Biochemist: The target is a response regulatory domain-containing protein from Pseudomonadota, with this sequence: MPPFAGVRVLVVEDEGAIAMLIEEMLEDFGCEVVASVARLATARDEASAAHIDLAILDVNLAGERVFPVAEILRDRGIAFLFSTGYGASGVPVEFAGCPVLHKPFSENELLQRMTQALRR

The starting design is a 91-residue minibinder: EEELKKEIREKIIEKIKEFKKKENVSVTEILEFYLEVKKMLLDLVKERAGDDKDFYDKIRKFVYETNDEIFKPFIKEYKPKRRERKRRARQ

Folding the sequences together gives this model.
Amino acid sequence: MPPFAGVRVLVVEDEGAIAMLIEEMLEDFGCEVVASVARLATARDEASAAHIDLAILDVNLAGERVFPVAEILRDRGIAFLFSTGYGASGVPVEFAGCPVLHKPFSENELLQRMTQALRR
Amino acid sequence: EEELKKEIREKIIEKIKEFKKKENVSVTEILEFYLEVKKMLLDLVKERAGDDKDFYDKIRKFVYETNDEIFKPFIKEYKPKRRERKRRARQ
């Protein structure tokens, strides 16, 4: 049985190849990817309106910071985790308790961080 | 500039051809491969650009665009084959 059957996920990632690989991992978990977005404005729109159980947020989104999206999700009570690139900059102190994935990551690492995010 | 862009495209294609020889690779291995190729190319651009920031930024953008162009079709082709192999293995 897939560990996250029916869990609706928002993916915020500006590199299309990476987004496709994350979507494949999520599919293996039984997730529904409700949207996969590459730009801050689109991510804010989805975070504000869509039915989301969990979001995966790339910290550096095409030169912009993803944290306004995290604020919207937090205010809606929606779980999220951050992904960050090699040599990544830190997450602000107000999000210090949120799970963080460092690229590259395994399916098991993603599973573990999603589990942490959803427990909250 | 044009010579470096040609070299970059050729290196991406060559790396993908070598990687396609592997069997039963995981999604994690594909992600690692993608990031490895990207790092290699950015290191090459940095070496060739020296202190020329404008040249570096232009070619770095080309690397990102070209990686997306070439890797996305490769990942789409690989996904159907990987999914089919998983179903057979589970039987």
């Amino acid at each position: 049985m897939p560990p996250f059957a029916g869990v609706r996920v928002l993916v915020v990632e500006d590199e299309g190849a990476i987004a496709m690989l994350i979507e494949e991992m999520l599919e293996d978990f039984g997730c529904e990817v409700v949207a996969s977005v590459a730009r801050l404005a689109t991510a804010r729109d989805e975070a504000s309106a869509a039915h989301i159980d969990l979001a995966i947020l790339d910290v550096n989104l095409a030169g912009e910071r993803v944290f306004p999206v995290a604020e919207i999700l937090r205010d809606r009570g929606i779980a999220f985790l951050f992904s960050t690139g090699y040599g990544a900059s830190g997450v602000p102190v107000e999000f210090a308790g949120c799970p963080v994935l460092h690229k590259p990551f395994s399916e098991n690492e993603l599973l573990q961080r999603m589990t942490q995010a959803l427990r909250r | 500039e044009e010579e470096l862009k040609k070299e970059i495209r050729e290196k991406i294609i060559e790396k993908i051809k070598e990687f396609k020889k592997k069997e039963n690779v995981s999604v994690t291995e594909i992600l690692e491969f993608y990031l490895e190729v990207k790092k290699m190319l950015l290191d090459l651009v940095k070496e060739r650009a020296g202190d020329d920031k404008d040249f570096y930024d232009k070619i770095r953008k080309f690397v990102y665009e070209t990686n997306d162009e070439i890797f996305k079709p490769f990942i789409k082709e690989y996904k159907p084959k990987r999914r089919e192999r998983k179903r057979r293995a589970r039987q």

How does it sit on the target?

Structural biologist: Every structure here is a computed model, and every outcome a prediction rather than a measurement. On the binder's second helix, V27, I30, L31, Y34 and L35 cover a largely nonpolar patch that includes target I18, L21, M25 and P104. On its third helix, D68 hydrogen-bonds to the backbone of target G16 and A17, while K72, I75 and K76 gather around target M20. Farther along, binder R82, R83 and K86 form salt bridges with target E24, E27 and D28.

Biochemist: For the first step, is binding worse or better with R82->H?

Structural biologist: Neither; predicted binding is about the same. The arginine pairs with target E24, whereas histidine finds no lasting contact. That salt bridge appears dispensable in the starting design, which remains the incumbent.

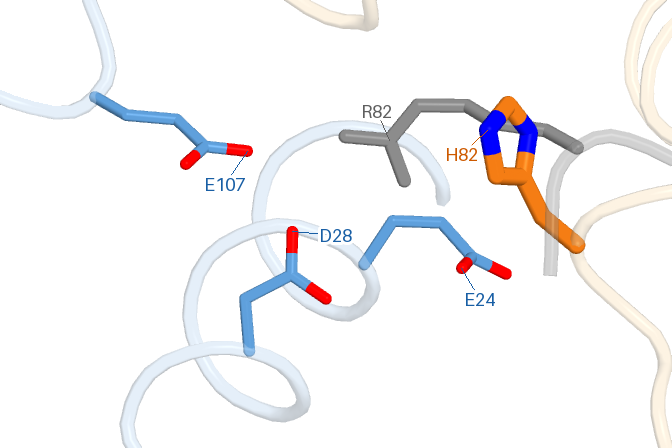
R82->H near target E24, D28 and E107, with the old side chain gray, the new one orange and target residues blue. Here and below, any dashes link polar atoms that lie close in one sampled model; only those that persist from model to model count as bonds in the text.

Biochemist: Does L31->W with K86->R give the target a stronger partner than the incumbent?

Structural biologist: No, a weaker one is predicted. Tryptophan keeps leucine's contacts with target I18, L21 and P104, adds M25, K103 and F105, and hydrogen-bonds to the F105 backbone. But the binder sits differently, and R86 only grazes target E24 where lysine bridged to D28. The big ring may displace the binder, though either mutation could be responsible.

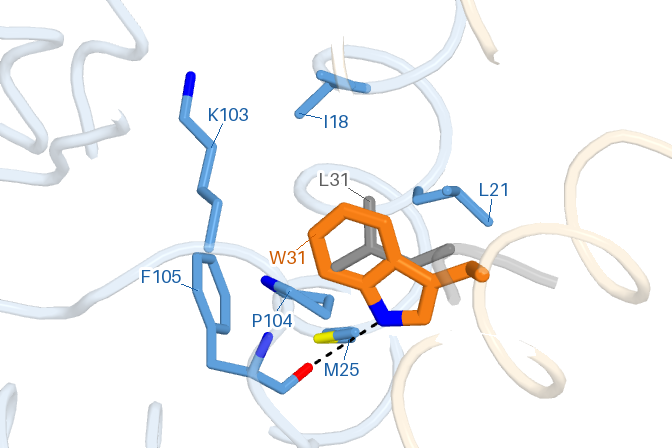
L31->W among target I18, L21, M25 and K103 to F105.

Biochemist: Does V27->M strengthen binding?

Structural biologist: No, modelled binding stays about the same. Valine, on the second helix, touches target L21, E24 and M25. Methionine keeps E24 and M25 but leaves L21, so its extra length seems to buy nothing.

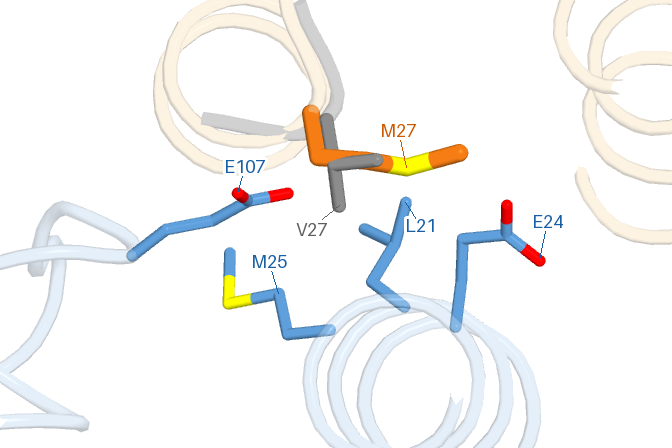
V27->M beside target L21, E24 and M25.

Biochemist: Evaluate the effect of F71->V with K76->L on affinity.

Structural biologist: Predicted affinity decreases. On the incumbent's third helix, F71 just brushes target A17 and K76 rests against target M20. The variant cannot be placed reliably, so its contacts offer no explanation. Losing the ring might loosen the binder's own packing, but the two mutations aren't separated.

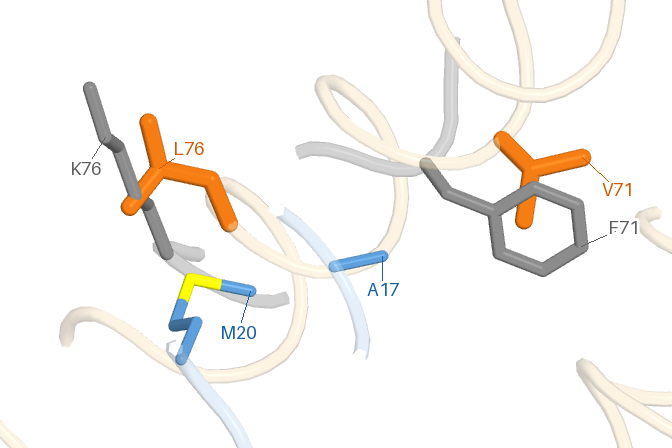
F71->V and K76->L near target A17 and M20.

Biochemist: Is binding worse or better with Y34->N and K76->W?

Structural biologist: Far worse, by prediction. Y34 hydrogen-bonds to target E15 and lays its ring against A17 and I18, which asparagine is probably too short to match. Tryptophan also adds bulk where lysine met target M20. With no trustworthy arrangement for this variant, the blame stays uncertain.

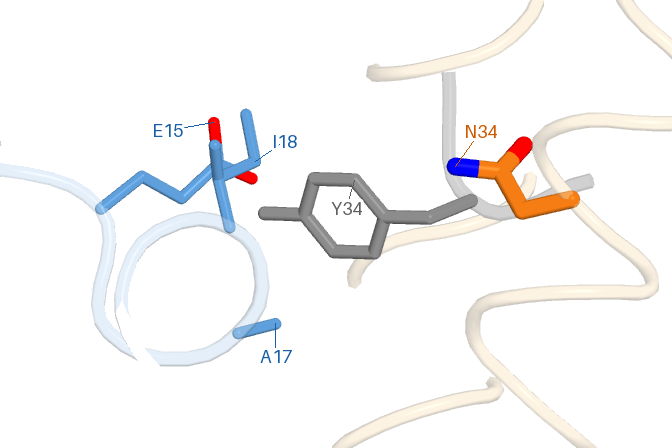
Y34->N beside target E15, A17 and I18.

Biochemist: Would K72->Q give the target a stronger partner?

Structural biologist: Yes, a far stronger one is predicted, and it becomes the incumbent. Glutamine lies against target G16, A17 and M20 just as lysine did, and binder K79 now reaches M20 too. So small a shift hardly explains the gain. However, G16 and A17 begin a target helix, and helix starts carry partial positive charge, so a neutral side chain may suit the spot better.

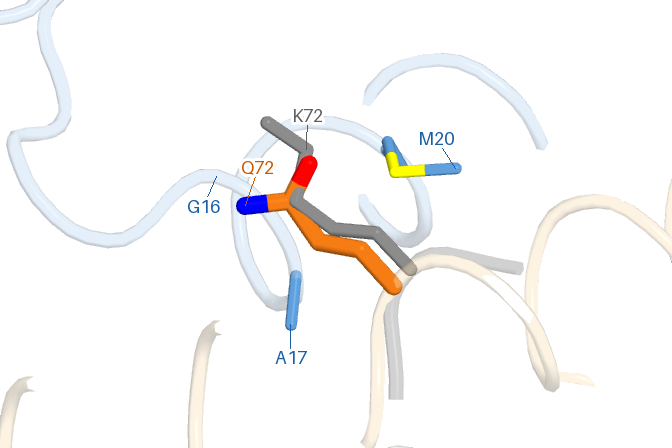
K72->Q against target G16, A17 and M20.

Biochemist: With Q72 carried forward, does T28->W strengthen binding?

Structural biologist: No, computed binding gets weaker. Threonine, on the second helix, touches target S106 and hydrogen-bonds to the E107 backbone. Tryptophan meets target F105 and S106 but forfeits that bond, and binder K79 slips off target M20. The small polar anchor seems worth more than added surface.

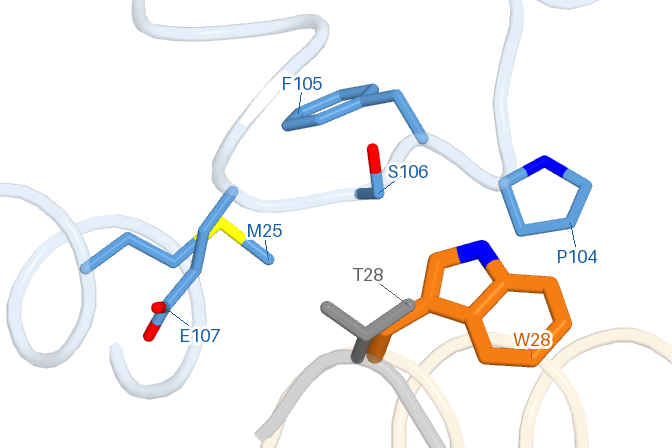
T28->W near target F105, S106 and E107.

Biochemist: What does R82->Q do to affinity?

Structural biologist: Predicted affinity falls. In this incumbent, R82 forms salt bridges with target E24, D28 and E107, while uncharged glutamine scarcely reaches E24. When histidine was tolerated here, the arginine bridged only to E24, so its wider network may explain why replacing it now carries a cost.

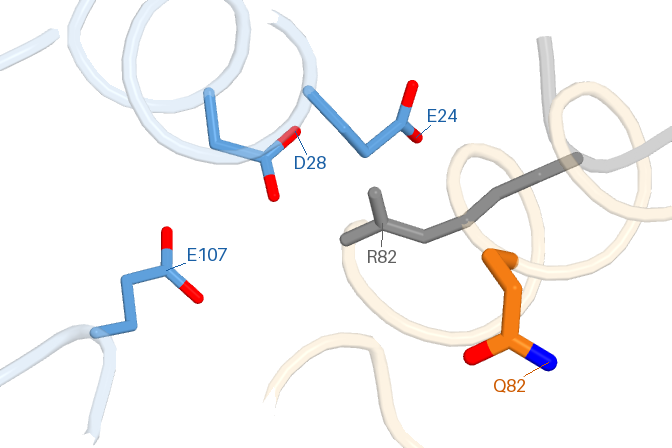
R82->Q facing target E24, D28 and E107.

Biochemist: Is binding worse or better with Y34->R and K79->L?

Structural biologist: It is predicted to be far worse, with no dependable placement of the binder. Arginine could in principle pair with target E15, but it lacks the ring that covers A17 and I18. Leucine replaces a lysine lying along target M20 and E24. Both variants lacking Y34 fare very badly, which points toward the tyrosine without isolating it.

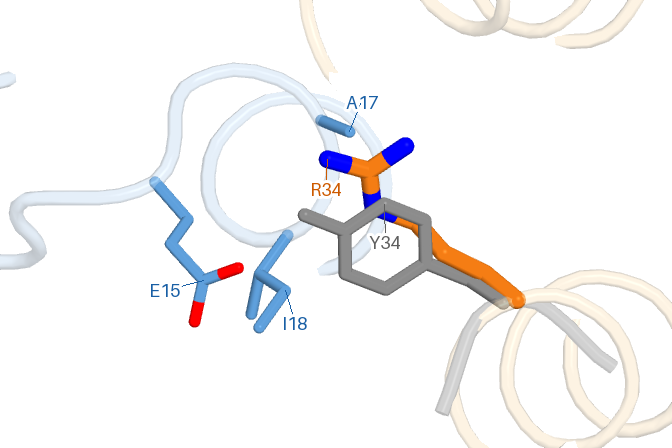
Y34->R near target E15, A17 and I18, with the variant laid onto the earlier design's pose.

Biochemist: Does D68->F make the binder a stronger partner?

Structural biologist: No, a far weaker one is expected. Aspartate touches target E15 and hydrogen-bonds to the backbone of G16 and A17, a classic way for a carboxylate to cap the start of a helix. Phenylalanine cannot make those bonds, which probably accounts for the loss, although no convincing complex emerges to show it.

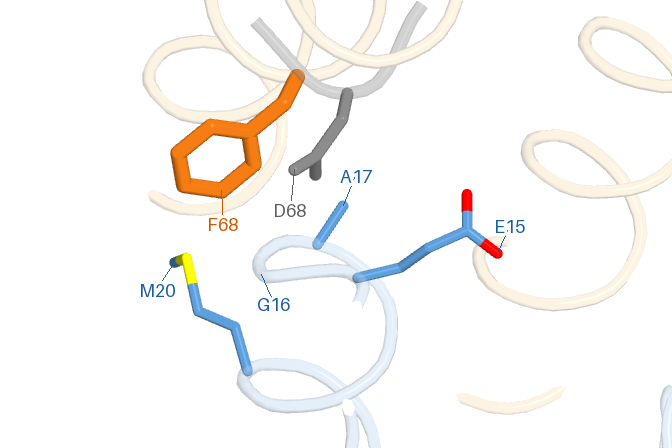
D68->F beside target E15, G16, A17 and M20.

Biochemist: Does D68->N strengthen binding?

Structural biologist: No, predicted binding weakens, though less than with phenylalanine. Asparagine retains the contact with target E15 and the backbone bonds to G16 and A17, while binder K79 loses target M20. Since the shape is nearly unchanged, I infer that the negative charge itself helps at this helix start.

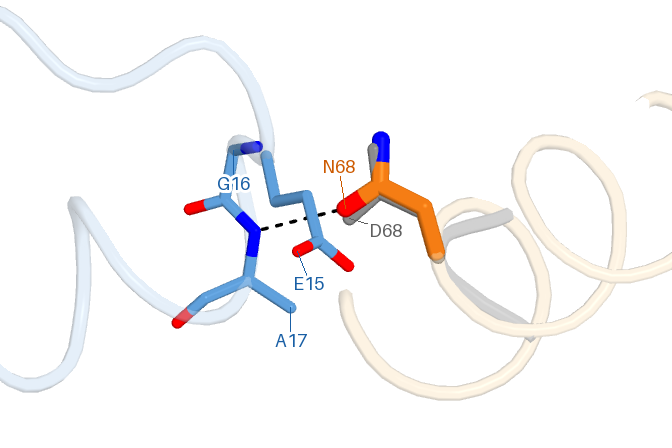
D68->N beside target E15, G16 and A17.

Biochemist: Evaluate the effect of K79->I on affinity.

Structural biologist: Predicted affinity increases greatly, making this the incumbent. Lysine lies along target M20 and E24, and isoleucine touches only E24, so the contacts don't explain it. The lysine made no salt bridge there, and perhaps a less flexible, nonpolar side chain is easier to bury at this part of the third helix.

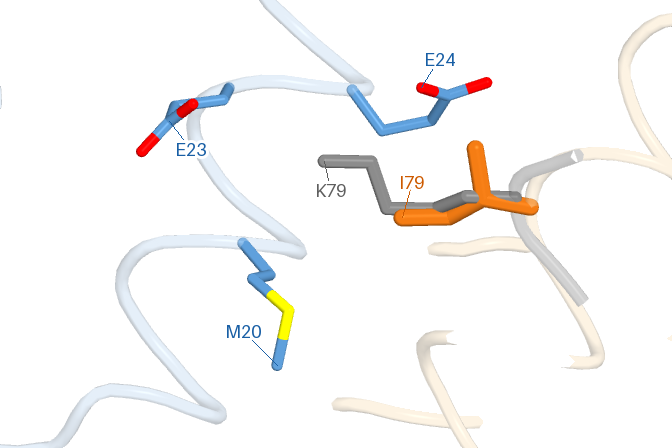
K79->I near target M20, E23 and E24.

Biochemist: Keeping Q72 and I79, is binding worse or better with E32->F?

Structural biologist: Neither; the prediction is essentially unchanged. Glutamate, on the second helix, meets P104 in a target loop. Phenylalanine extends that contact to F105, but binder L31 loses P104, so gain and loss may cancel.

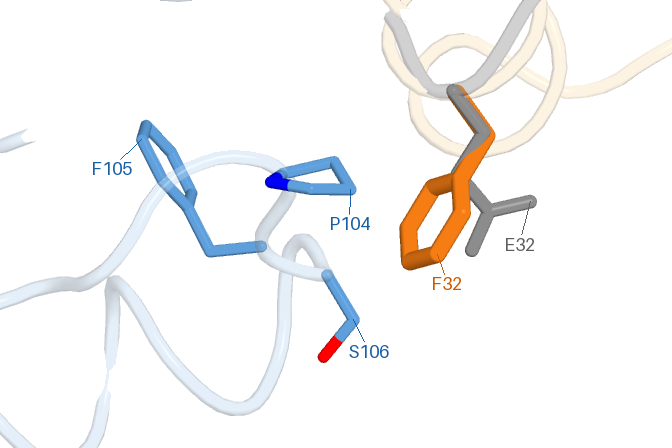
E32->F alongside target P104, F105 and S106.

Biochemist: Would I30->L give the target a stronger partner than the incumbent?

Structural biologist: No, an equivalent one in the models. Both side chains rest against target L21, and this second-helix position seems indifferent to where the hydrocarbon branches. Isoleucine stays.

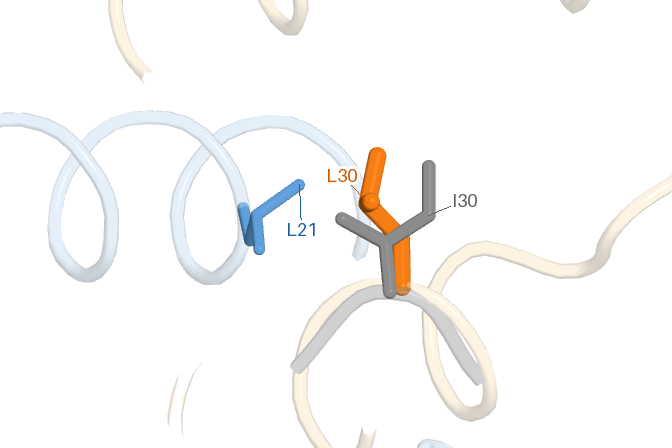
I30->L against target L21.

Biochemist: Does D68->Y with I79->L strengthen binding?

Structural biologist: No, predicted binding gets far weaker. Tyrosine touches target G16 but loses E15 and the backbone hydrogen bonds. Binder Q72 also lets go of target G16 and A17, although binder K38 now leans on E15. Leucine meets target E24 as isoleucine did. Given the phenylalanine result, the lost cap is the likelier cause, but leucine may contribute.

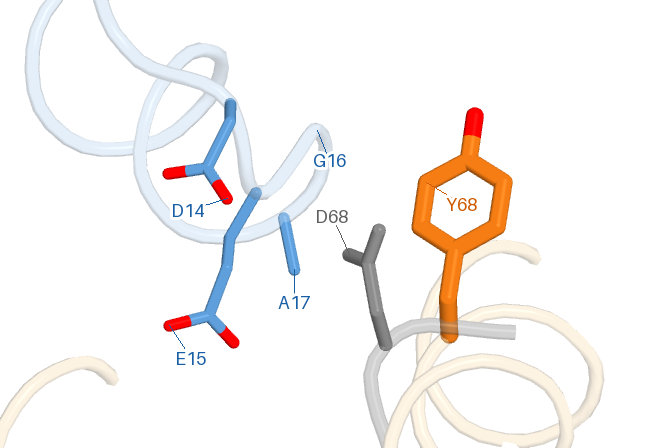
D68->Y near target D14, E15, G16 and A17.

Biochemist: How do E1->M and E32->Y together affect affinity?

Structural biologist: Computed affinity increases, and both join the incumbent. Position 1, in a binder loop, has no persistent target contact before or after. Tyrosine keeps target P104 and adds F105, and aromatic rings often sit well against proline. Yet phenylalanine reached the same residues without a gain, so the difference could lie in the hydroxyl, in M1, or in both.

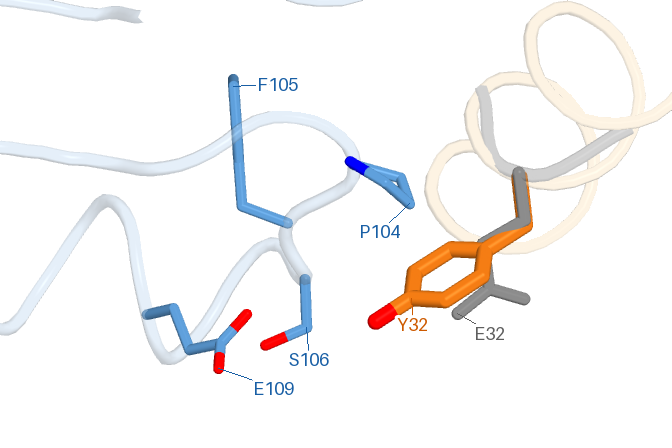
E32->Y alongside target P104, F105, S106 and E109.

Biochemist: Is binding worse or better with I75->M?

Structural biologist: Worse, as predicted. Both residues contact target A17, M20 and L21, and binder I79 even gains M20, so the contacts give no clear reason. Flexible methionine may pay more to settle into a space that isoleucine already fills.

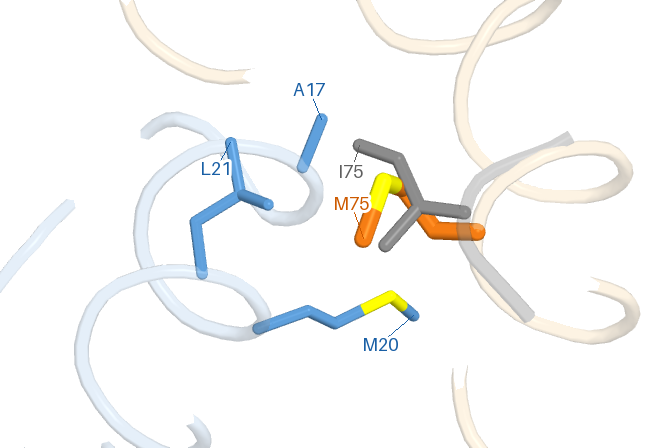
I75->M among target A17, M20 and L21.

Biochemist: Does L31->F with R82->E give the target a stronger partner?

Structural biologist: No, the modelled partner is weaker. L31 now touches target I18, L21 and F105, and phenylalanine adds K103 and P104. Glutamate, however, gives up arginine's salt bridges with target E24, D28 and E107, while binder R83 takes over D28 from K86. Repulsion from that acidic patch is plausible, though this step doesn't separate it from the larger ring.

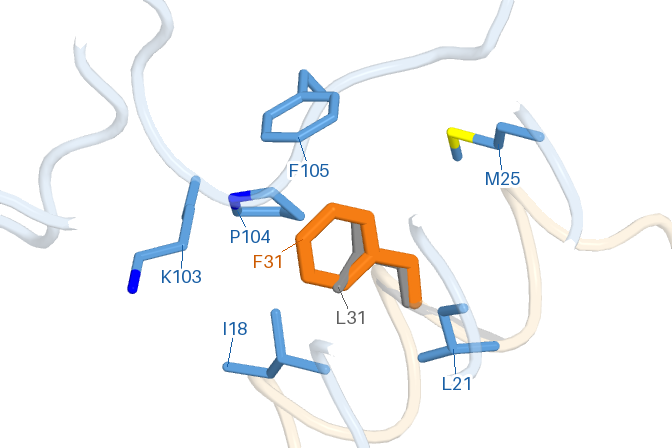
L31->F among target I18, L21, M25 and K103 to F105.

Biochemist: Which design is best overall?

Structural biologist: The one carrying E1->M, E32->Y, K72->Q and K79->I. It is predicted to bind far better than the start, and its interface is modelled with confidence. Its sequence is: MEELKKEIREKIIEKIKEFKKKENVSVTEILYFYLEVKKMLLDLVKERAGDDKDFYDKIRKFVYETNDEIFQPFIKEYIPKRRERKRRARQ

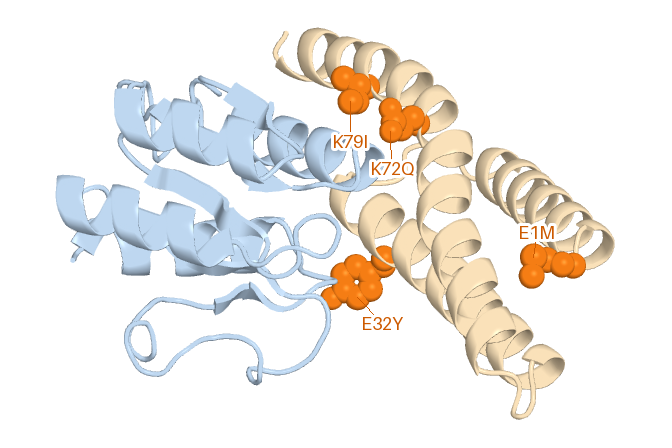
The final complex, with the target pale blue, the binder pale orange and side chains that differ from the start as orange spheres.

Biochemist: So what does this target want from a binder?

Structural biologist: At the helix start formed by target G16 and A17, the predictions favor an aspartate cap at binder position 68, with glutamine rather than lysine at 72. Along that target helix, they favor isoleucine at binder 75 and 79 and moderately sized nonpolar residues at 27, 30 and 31, with some latitude at 27 and 30. Binder Y34 appears important against target E15, A17 and I18, though it is only ever changed in pairs.

By the target's P104 loop, they favor a small hydrogen-bonding threonine at binder 28 and accept an aromatic at 32, perhaps best a tyrosine. Facing target E24, D28 and E107, they favor keeping arginine at binder 82.

They disfavor aromatics at 68 especially, along with tryptophan at 28, methionine at 75 and, less certainly, large rings at 31. Touching more of this target is no guarantee of better predicted binding, and the largest gains come from replacing lysines that form no salt bridge with it.